Q: The target is the helix-hairpin-helix DNA-binding motif class 1 domain-containing protein from Thioalkalivibrio.

Target sequence: MALGLSLGSPVTAGEQVPVNVNSAPLEELVTLSNVGEVTARAILEHREEHGDFESVQALTEVSGIGERTVEMNLDRIELE

Starting nanobody binder, numbered sequentially along the chain: EVQLVESGGGLVQPGRSLTLSCAASGFTIDGRLAGWYRQAPGKQRELVAAIYRRNAFYADSVKGRFTISRDNAKNSIYLQMNSLRPEDTALYYCAISSRPGGFLSGSGGYDYWGQGTQVTVSS

The two are predicted to dock like this:
């Protein structure tokens, strides 16, 4: 139960935490399905170079993010 | 009883438009992942468009031509298809998640599927 020390320990079963792709830090971005550290850093780099994502569709511009990855996370991705 | 009933398919000439409708009964569509898929003969079923709340996503092959939408008051999902091409010919299915949210069902996000409506684009 070492993970029970996190501040989010009482997360209810079946709940997904939204991730704001325009403001989230690395540790939140890696919680997206099929998004590991390399891809999450690519998201951060895209934000710095190109600004905010204007749509969920724009995420496919990031290396390592294809159509399947966006579809899998469609119910978690926030822009605002 | 849960049902999804697609309608609006048909035979149209290239360059024309169609609107597909998917009427859901037995549950509310609000807060659920919904999508349109299509399958042409000899091909695998493929995503056309998906929608969750305000987020819409389109396959590259239809981006800019098709628009998915949702009307919670009518408990319905729509697909506006403009500038139709022969390669859009397929059986079109709507699909909706069985739970609020989407991917948590463990079935790729969608558990309810309609029978499909045929769209044929031919001169």
């Amino acid at each position: 139960m070492a993970l029970g020390l996190s501040l989010g320990s009482p997360v209810t079963a079946g709940e997904q935490v939204p991730v704001n792709v325009n403001s989230a830090p690395l540790e939140e971005l890696v919680t997206l399905s099929n998004v590991g550290e390399v891809t999450a850093r690519a998201i951060l780099e895209h934000r710095e170079e190109h600004g905010d994502f204007e749509s969920v569709q724009a995420l496919t511009e990031v290396s390592g993010i294809g159509e399947r990855t966006v579809e899998m996370n469609l119910d978690r991705i926030e822009l605002e | 009883e849960v049902q999804l009933v697609e309608s609006g398919g048909g035979l149209v000439q290239p360059g024309r438009s169609l609107t597909l409708s998917c009427a859901a009964s037995g549950f509310t569509i609000d807060g659920r992942l919904a999508g349109w898929y299509r399958q042409a003969p000899g091909k695998q079923r493929e995503l056309v468009a998906a929608i969750y709340r305000r987020n819409a996503f389109y396959a590259d092959s239809v981006k800019g031509r098709f628009t998915i939408s949702r009307d919670n008051a009518k408990n319905s999902i729509y697909l506006q298809m403009n500038s139709l091409r022969p390669e859009d010919t397929a059986l079109y299915y709507c699909a909706i998640s069985s739970r609020p949210g989407g991917f948590l069902s463990g079935s790729g996000g969608y558990d309810y599927w309609g029978q499909g409506t045929q769209v044929t684009v031919s001169s």

A: All structures and outcomes here are computed predictions, plausible but untested by measurement.

Q: The first candidate has isoleucine in place of the binder's Ala59, in CDR2, and methionine in place of Phe103, in CDR3. How does it fare?

A: The calculation disfavors it, so the starting design remains the running best. Ile59 packs against target Glu67, which alanine only grazes, and Met103 meets target Met72 as phenylalanine does. These contacts do not explain the setback, and neither replacement can be blamed alone.

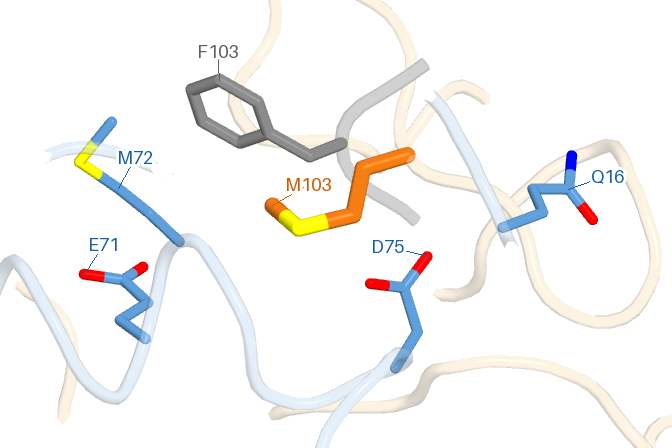
Methionine in place of Phe103, with the old side chain gray, the new one orange, and target Gln16, Glu71, Met72 and Asp75 blue. Dashes in these pictures mark polar contacts in a single prediction; a bond that most other predictions lack is treated as absent in the text.

Q: What about phenylalanine in place of the binder's Leu33, in CDR1?

A: This is disfavored and set aside. Leucine rests on target Leu74, while the ring reaches both Leu74 and Asp75, and binder Asn55 gains a hydrogen bond to the Leu74 backbone. The added contacts bring no advantage, perhaps because the ring is an awkward fit.

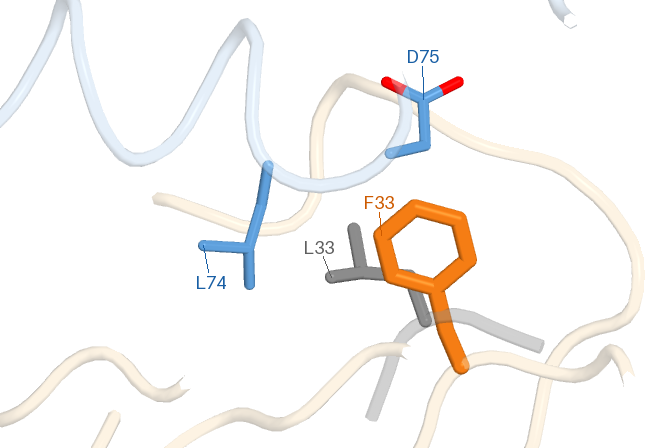
Phenylalanine in place of Leu33, beside target Leu74 and Asp75.

Q: And glutamine in place of the binder's Phe57, in CDR2?

A: The calculation strongly disfavors it. Phe57 lies against target Gln57, Thr60, Glu67, Val70 and Leu74, whereas the glutamine candidate cannot be placed reliably on the target. A polar amide is probably a poor cover for the nonpolar valine and leucine.

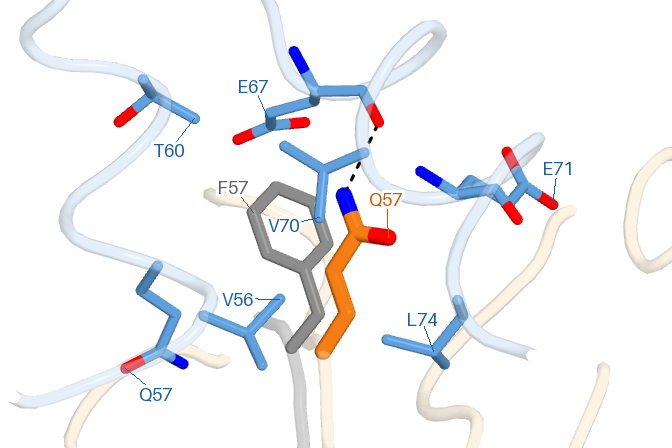
Glutamine in place of binder Phe57, with target residues including Gln57, Val70 and Leu74.

Q: How does proline in place of the binder's Tyr52, also in CDR2, turn out?

A: It is heavily disfavored. Tyrosine covers target Leu74 and Asp75, and with proline no dependable arrangement of the complex emerges. Proline removes the aromatic ring and restricts the backbone, and either change could be responsible.

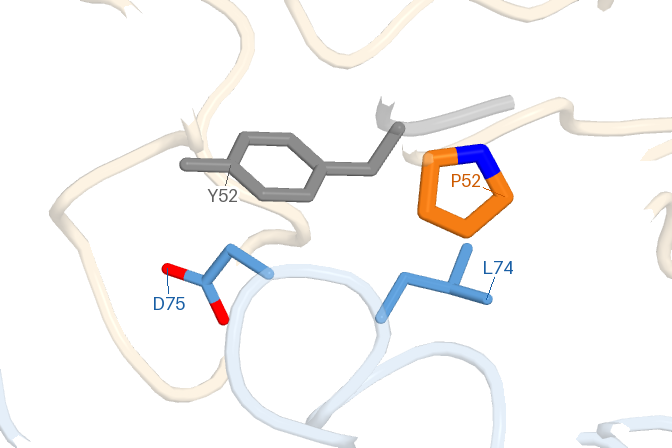
Proline in place of Tyr52, near target Leu74 and Asp75.

Q: Suppose the binder has tyrosine in place of Ala50, in CDR2?

A: That candidate is disfavored by a wide margin. Alanine just brushes target Leu74, while tyrosine leaves the binder's position uncertain. There may be too little room here for a large ring.

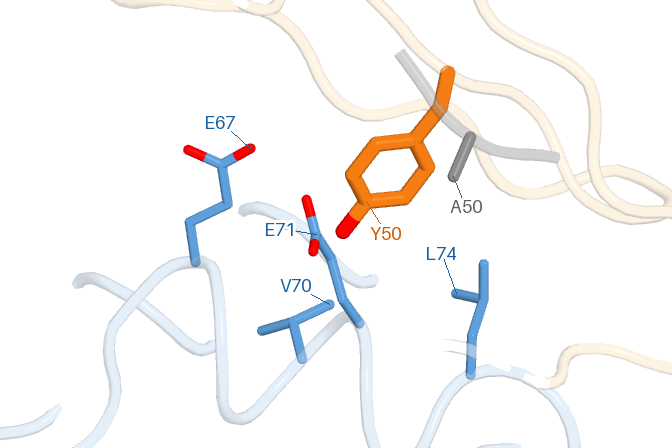
Tyrosine in place of Ala50, with target Glu67, Val70, Glu71 and Leu74.

Q: What does lysine in place of the binder's Tyr58, in CDR2, do?

A: The calculation is about neutral, and tyrosine stays. Both residues hydrogen-bond to target Gln57 through their backbone, which may be why the side chain matters little. The bond from binder Asn55 to the backbone of target Leu74 also appears, without evident benefit.

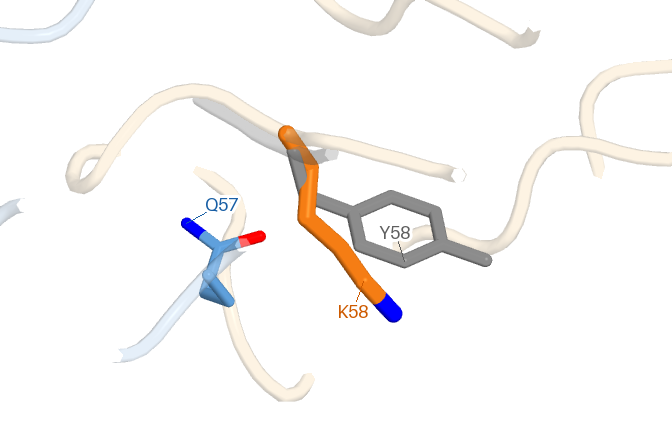
Lysine in place of Tyr58, next to target Gln57.

Q: What happens with histidine in place of the binder's Phe57?

A: It is strongly disfavored. Phenylalanine's broad contact around target Val70 and Leu74 gives way to a complex that cannot be modelled with confidence. Histidine is aromatic but smaller and more polar, so a ring alone appears insufficient.

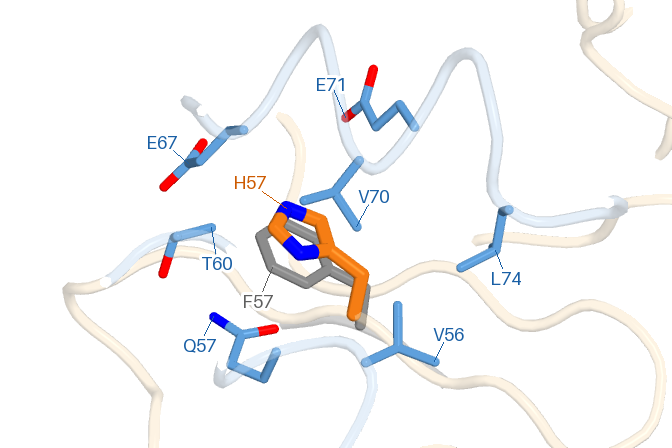
Histidine in place of Phe57, with target residues including Thr60, Val70 and Leu74.

Q: And asparagine in place of that same Phe57?

A: The calculation disfavors this sharply. No trustworthy placement is found, so there are no new contacts to compare with the ring's. A short amide presumably lacks the nonpolar surface to cover target Val70 and Leu74.

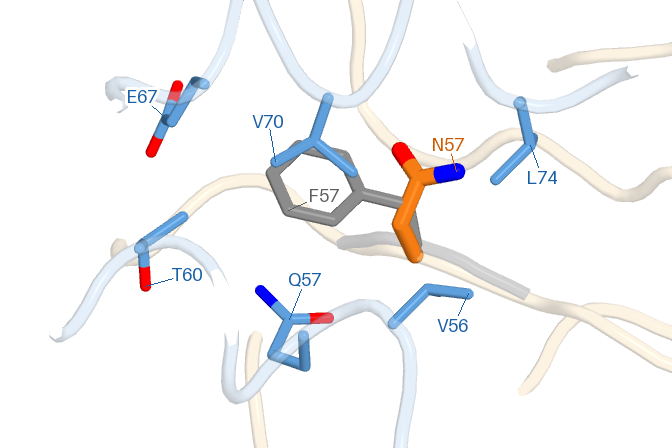
Asparagine in place of Phe57, laid onto the earlier design's pose, with target residues including Val56, Val70 and Leu74.

Q: How about proline in place of the binder's Ile51, in CDR2?

A: This replacement is strongly disfavored. Isoleucine has only marginal contact with target Leu74, yet proline leaves the docking unresolved. Ile51 may mainly support the nanobody's own structure, which proline could disturb by removing a backbone hydrogen-bond donor.

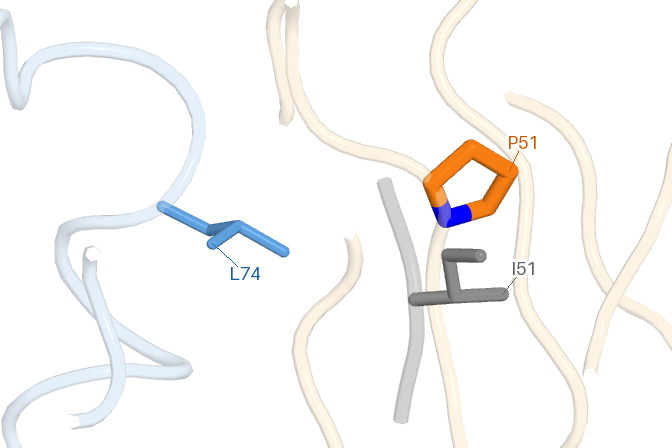
Proline in place of Ile51, with target Leu74.

Q: What comes of tyrosine in place of the binder's Phe103, in CDR3?

A: It is disfavored, leaving the starting design as the running best. Either ring sits against target Met72, so the contacts offer no clear cause. One possibility is that the added hydroxyl loses contact with water without finding a partner.

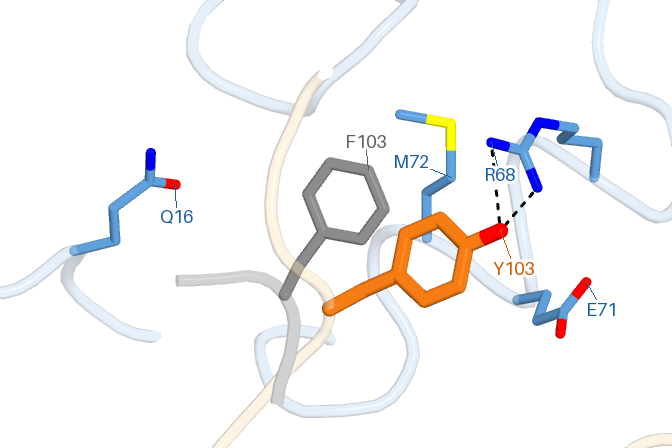
Tyrosine in place of Phe103, with target Gln16, Arg68, Glu71 and Met72.

Q: And isoleucine in place of the binder's Leu104, next along CDR3?

A: The calculation favors it, and this candidate becomes the running best. Leucine skims target Glu15 and Gln16, while isoleucine skims only Gln16. Elsewhere, binder Tyr110 now packs against target Glu71, and binder Asn55 hydrogen-bonds to the backbone of target Leu74. The benefit may be indirect, with branching closer to the backbone adjusting the loop. The Asn55 bond is unlikely to explain it alone, since it also appears in neutral and disfavored candidates.

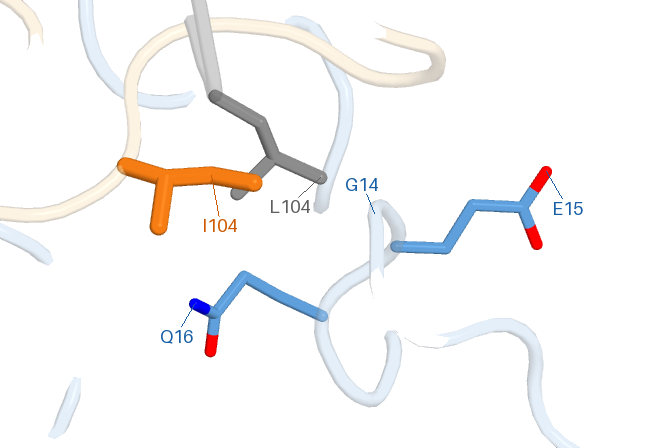
Isoleucine in place of Leu104, near target Gly14, Glu15 and Gln16.

Q: With Ile104 carried forward, how does asparagine in place of the binder's Phe57 fare?

A: It is strongly disfavored in this setting too. Phenylalanine sits on the patch around target Val70, while asparagine again yields no reliable complex. The CDR3 replacement apparently cannot make up for a polar residue here.

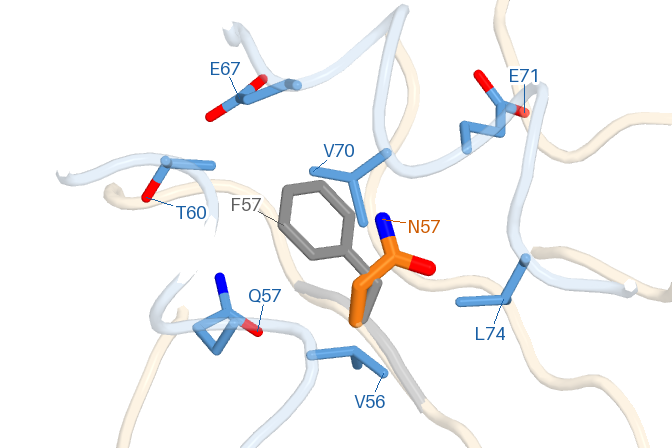
Asparagine in place of Phe57, overlaid on the earlier design's pose, with target residues including Val70, Glu71 and Leu74.

Q: What about glutamine in place of the binder's Pro100, in CDR3?

A: It is neither favored nor disfavored to any real degree, so proline stays. Proline lightly touches target Gly14, and glutamine makes no lasting contact with the target. Little seems to be lost or gained at this edge of the interface.

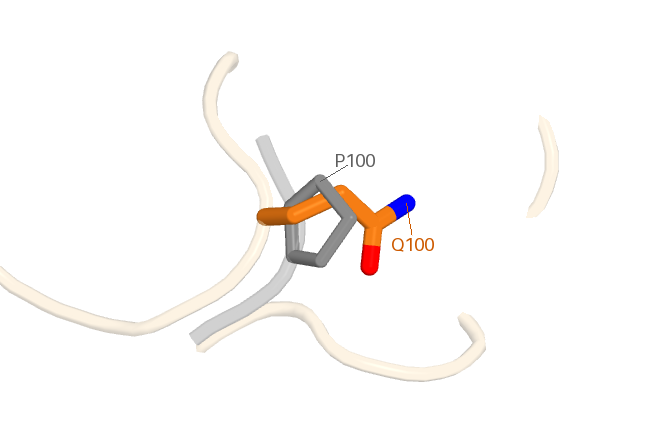
Glutamine in place of Pro100, with no target residue close enough to draw.

Q: Another candidate has phenylalanine in place of the binder's Leu33 and tyrosine in place of Asn55, in CDR2. What is the result?

A: The pair is heavily disfavored. In the running best, both residues touch target Leu74, and Asn55 also meets target Val56 and hydrogen-bonds to the backbones of Leu74 and Ile77. With both replaced, the binder has no convincing placement. Losing the amide's bonds is a plausible cause, but Phe33 alone is already disfavored in the starting design, and Tyr55 is not examined separately.

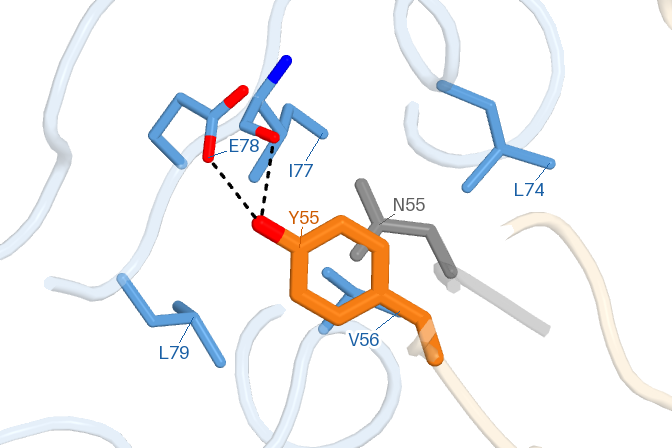
Tyrosine in place of Asn55, with target Val56, Leu74, Ile77, Glu78 and Leu79.

Q: How does tyrosine in place of the binder's Pro100 compare with the running best?

A: The calculation strongly disfavors it. Proline's faint contact with target Gly14 goes, and tyrosine finds no steady partner on the target. The same is true of the tolerated glutamine, so the contacts do not account for the difference.

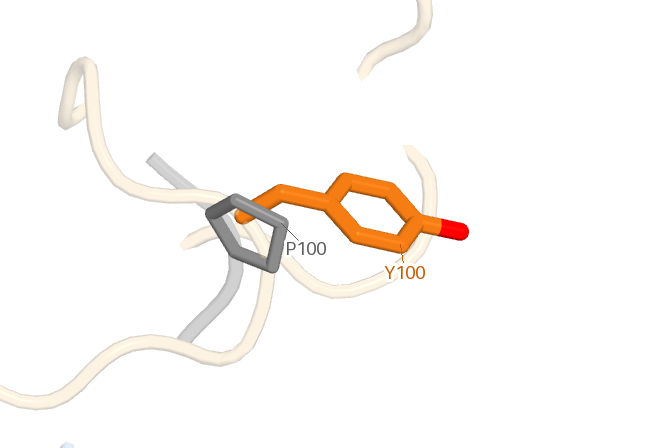
Tyrosine in place of Pro100, with the old binder laid onto the new pose and no target residue close enough to draw.

Q: And proline in place of the binder's Ala59?

A: That is disfavored by a large margin. Both residues only graze target Glu67, but binder Asn55 loses its packing and backbone hydrogen bond with target Leu74, and binder Tyr110 loses a hydrogen bond to target Glu71. Proline may distort the backbone enough to shift how the whole binder sits.

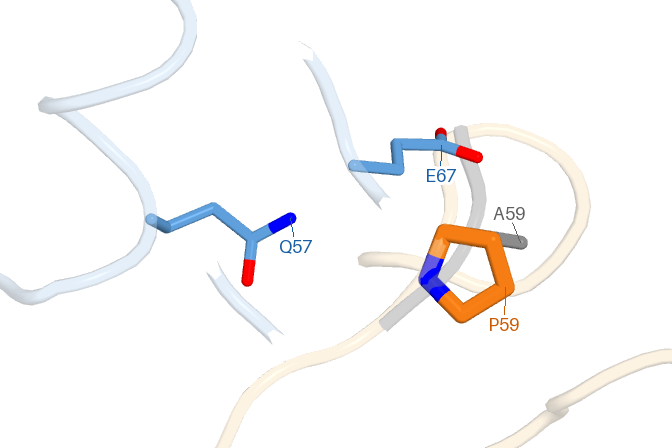
Proline in place of Ala59, near target Gln57 and Glu67.

Q: What follows from phenylalanine in place of Tyr52 together with threonine in place of Ala56, both in the binder's CDR2?

A: The pair is favored, and both join Ile104 in the running best. Phe52 keeps tyrosine's packing against target Leu74 and Asp75, suggesting that the hydroxyl is dispensable. Thr56 retains alanine's light contact with target Val56 and Gln57 and also just reaches Leu74. The gain cannot be assigned to either replacement alone.

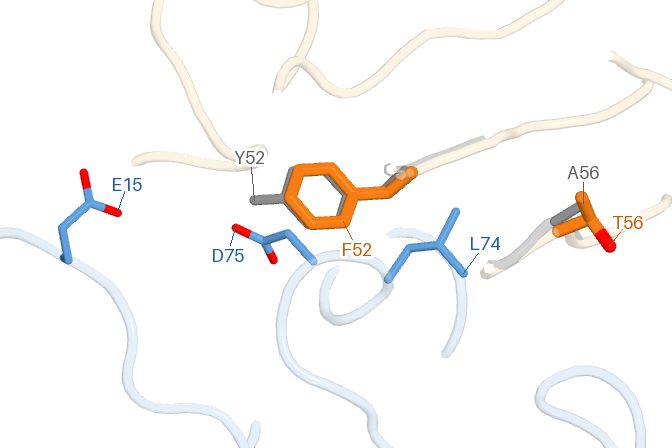
Phenylalanine in place of Tyr52 and threonine in place of Ala56, with target Glu15, Leu74 and Asp75.

Q: What about isoleucine in place of the binder's Phe57?

A: The calculation favors it, making this the running best. In the preceding design, Phe57 contacts target Gln57, Thr60, Glu67 and Val70. Isoleucine gives up Thr60, keeps the others and adds Glu71 and Leu74. Set beside glutamine, histidine and asparagine, this suggests that the site prefers a hydrophobic side chain, which need not be aromatic.

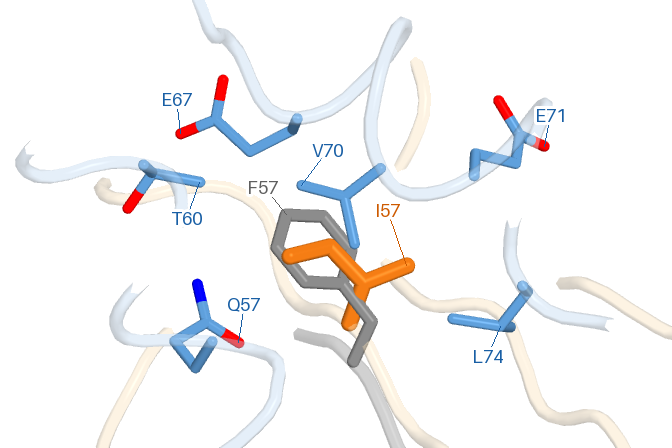
Isoleucine in place of binder Phe57, with target Gln57, Thr60, Glu67, Val70, Glu71 and Leu74.

Q: Which design is best overall?

A: The one carrying Phe52, Thr56, Ile57 and Ile104. It is strongly favored over the start, and its interface is predicted with confidence.

Final sequence: EVQLVESGGGLVQPGRSLTLSCAASGFTIDGRLAGWYRQAPGKQRELVAAIFRRNTIYADSVKGRFTISRDNAKNSIYLQMNSLRPEDTALYYCAISSRPGGFISGSGGYDYWGQGTQVTVSS

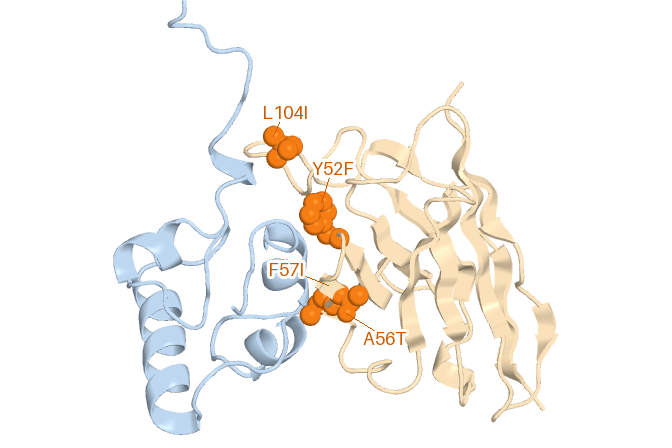
The whole final complex, with the target pale blue, the binder pale orange and the side chains that differ from the start as orange spheres.

Q: What does this target want from a binder?

A: The predictions favor nonpolar cover for target Val70 and Leu74, centered on binder Ile57, with Leu33 and an aromatic ring at position 52 also meeting Leu74. At binder position 103 they prefer phenylalanine to tyrosine, and in the final design it lies against target Arg68, Glu71 and Met72. Isoleucine is favored at neighboring position 104 despite little direct contact.

Hydrogen bonds surround this packing. Binder Asn55 reaches the backbone of target Leu74 and Ile77, and binder Tyr37 and Tyr110 engage target Glu71. The backbones of binder Tyr58, Asp60 and Gly102 bond to target Gln57, Glu67 and Asp75, respectively.

In the binder, the predictions disfavor polar side chains at 57, large rings at 33, 50 and 100, and proline at 51, 52 and 59. They favor modest reshaping that keeps the center hydrophobic and the surrounding hydrogen bonds intact.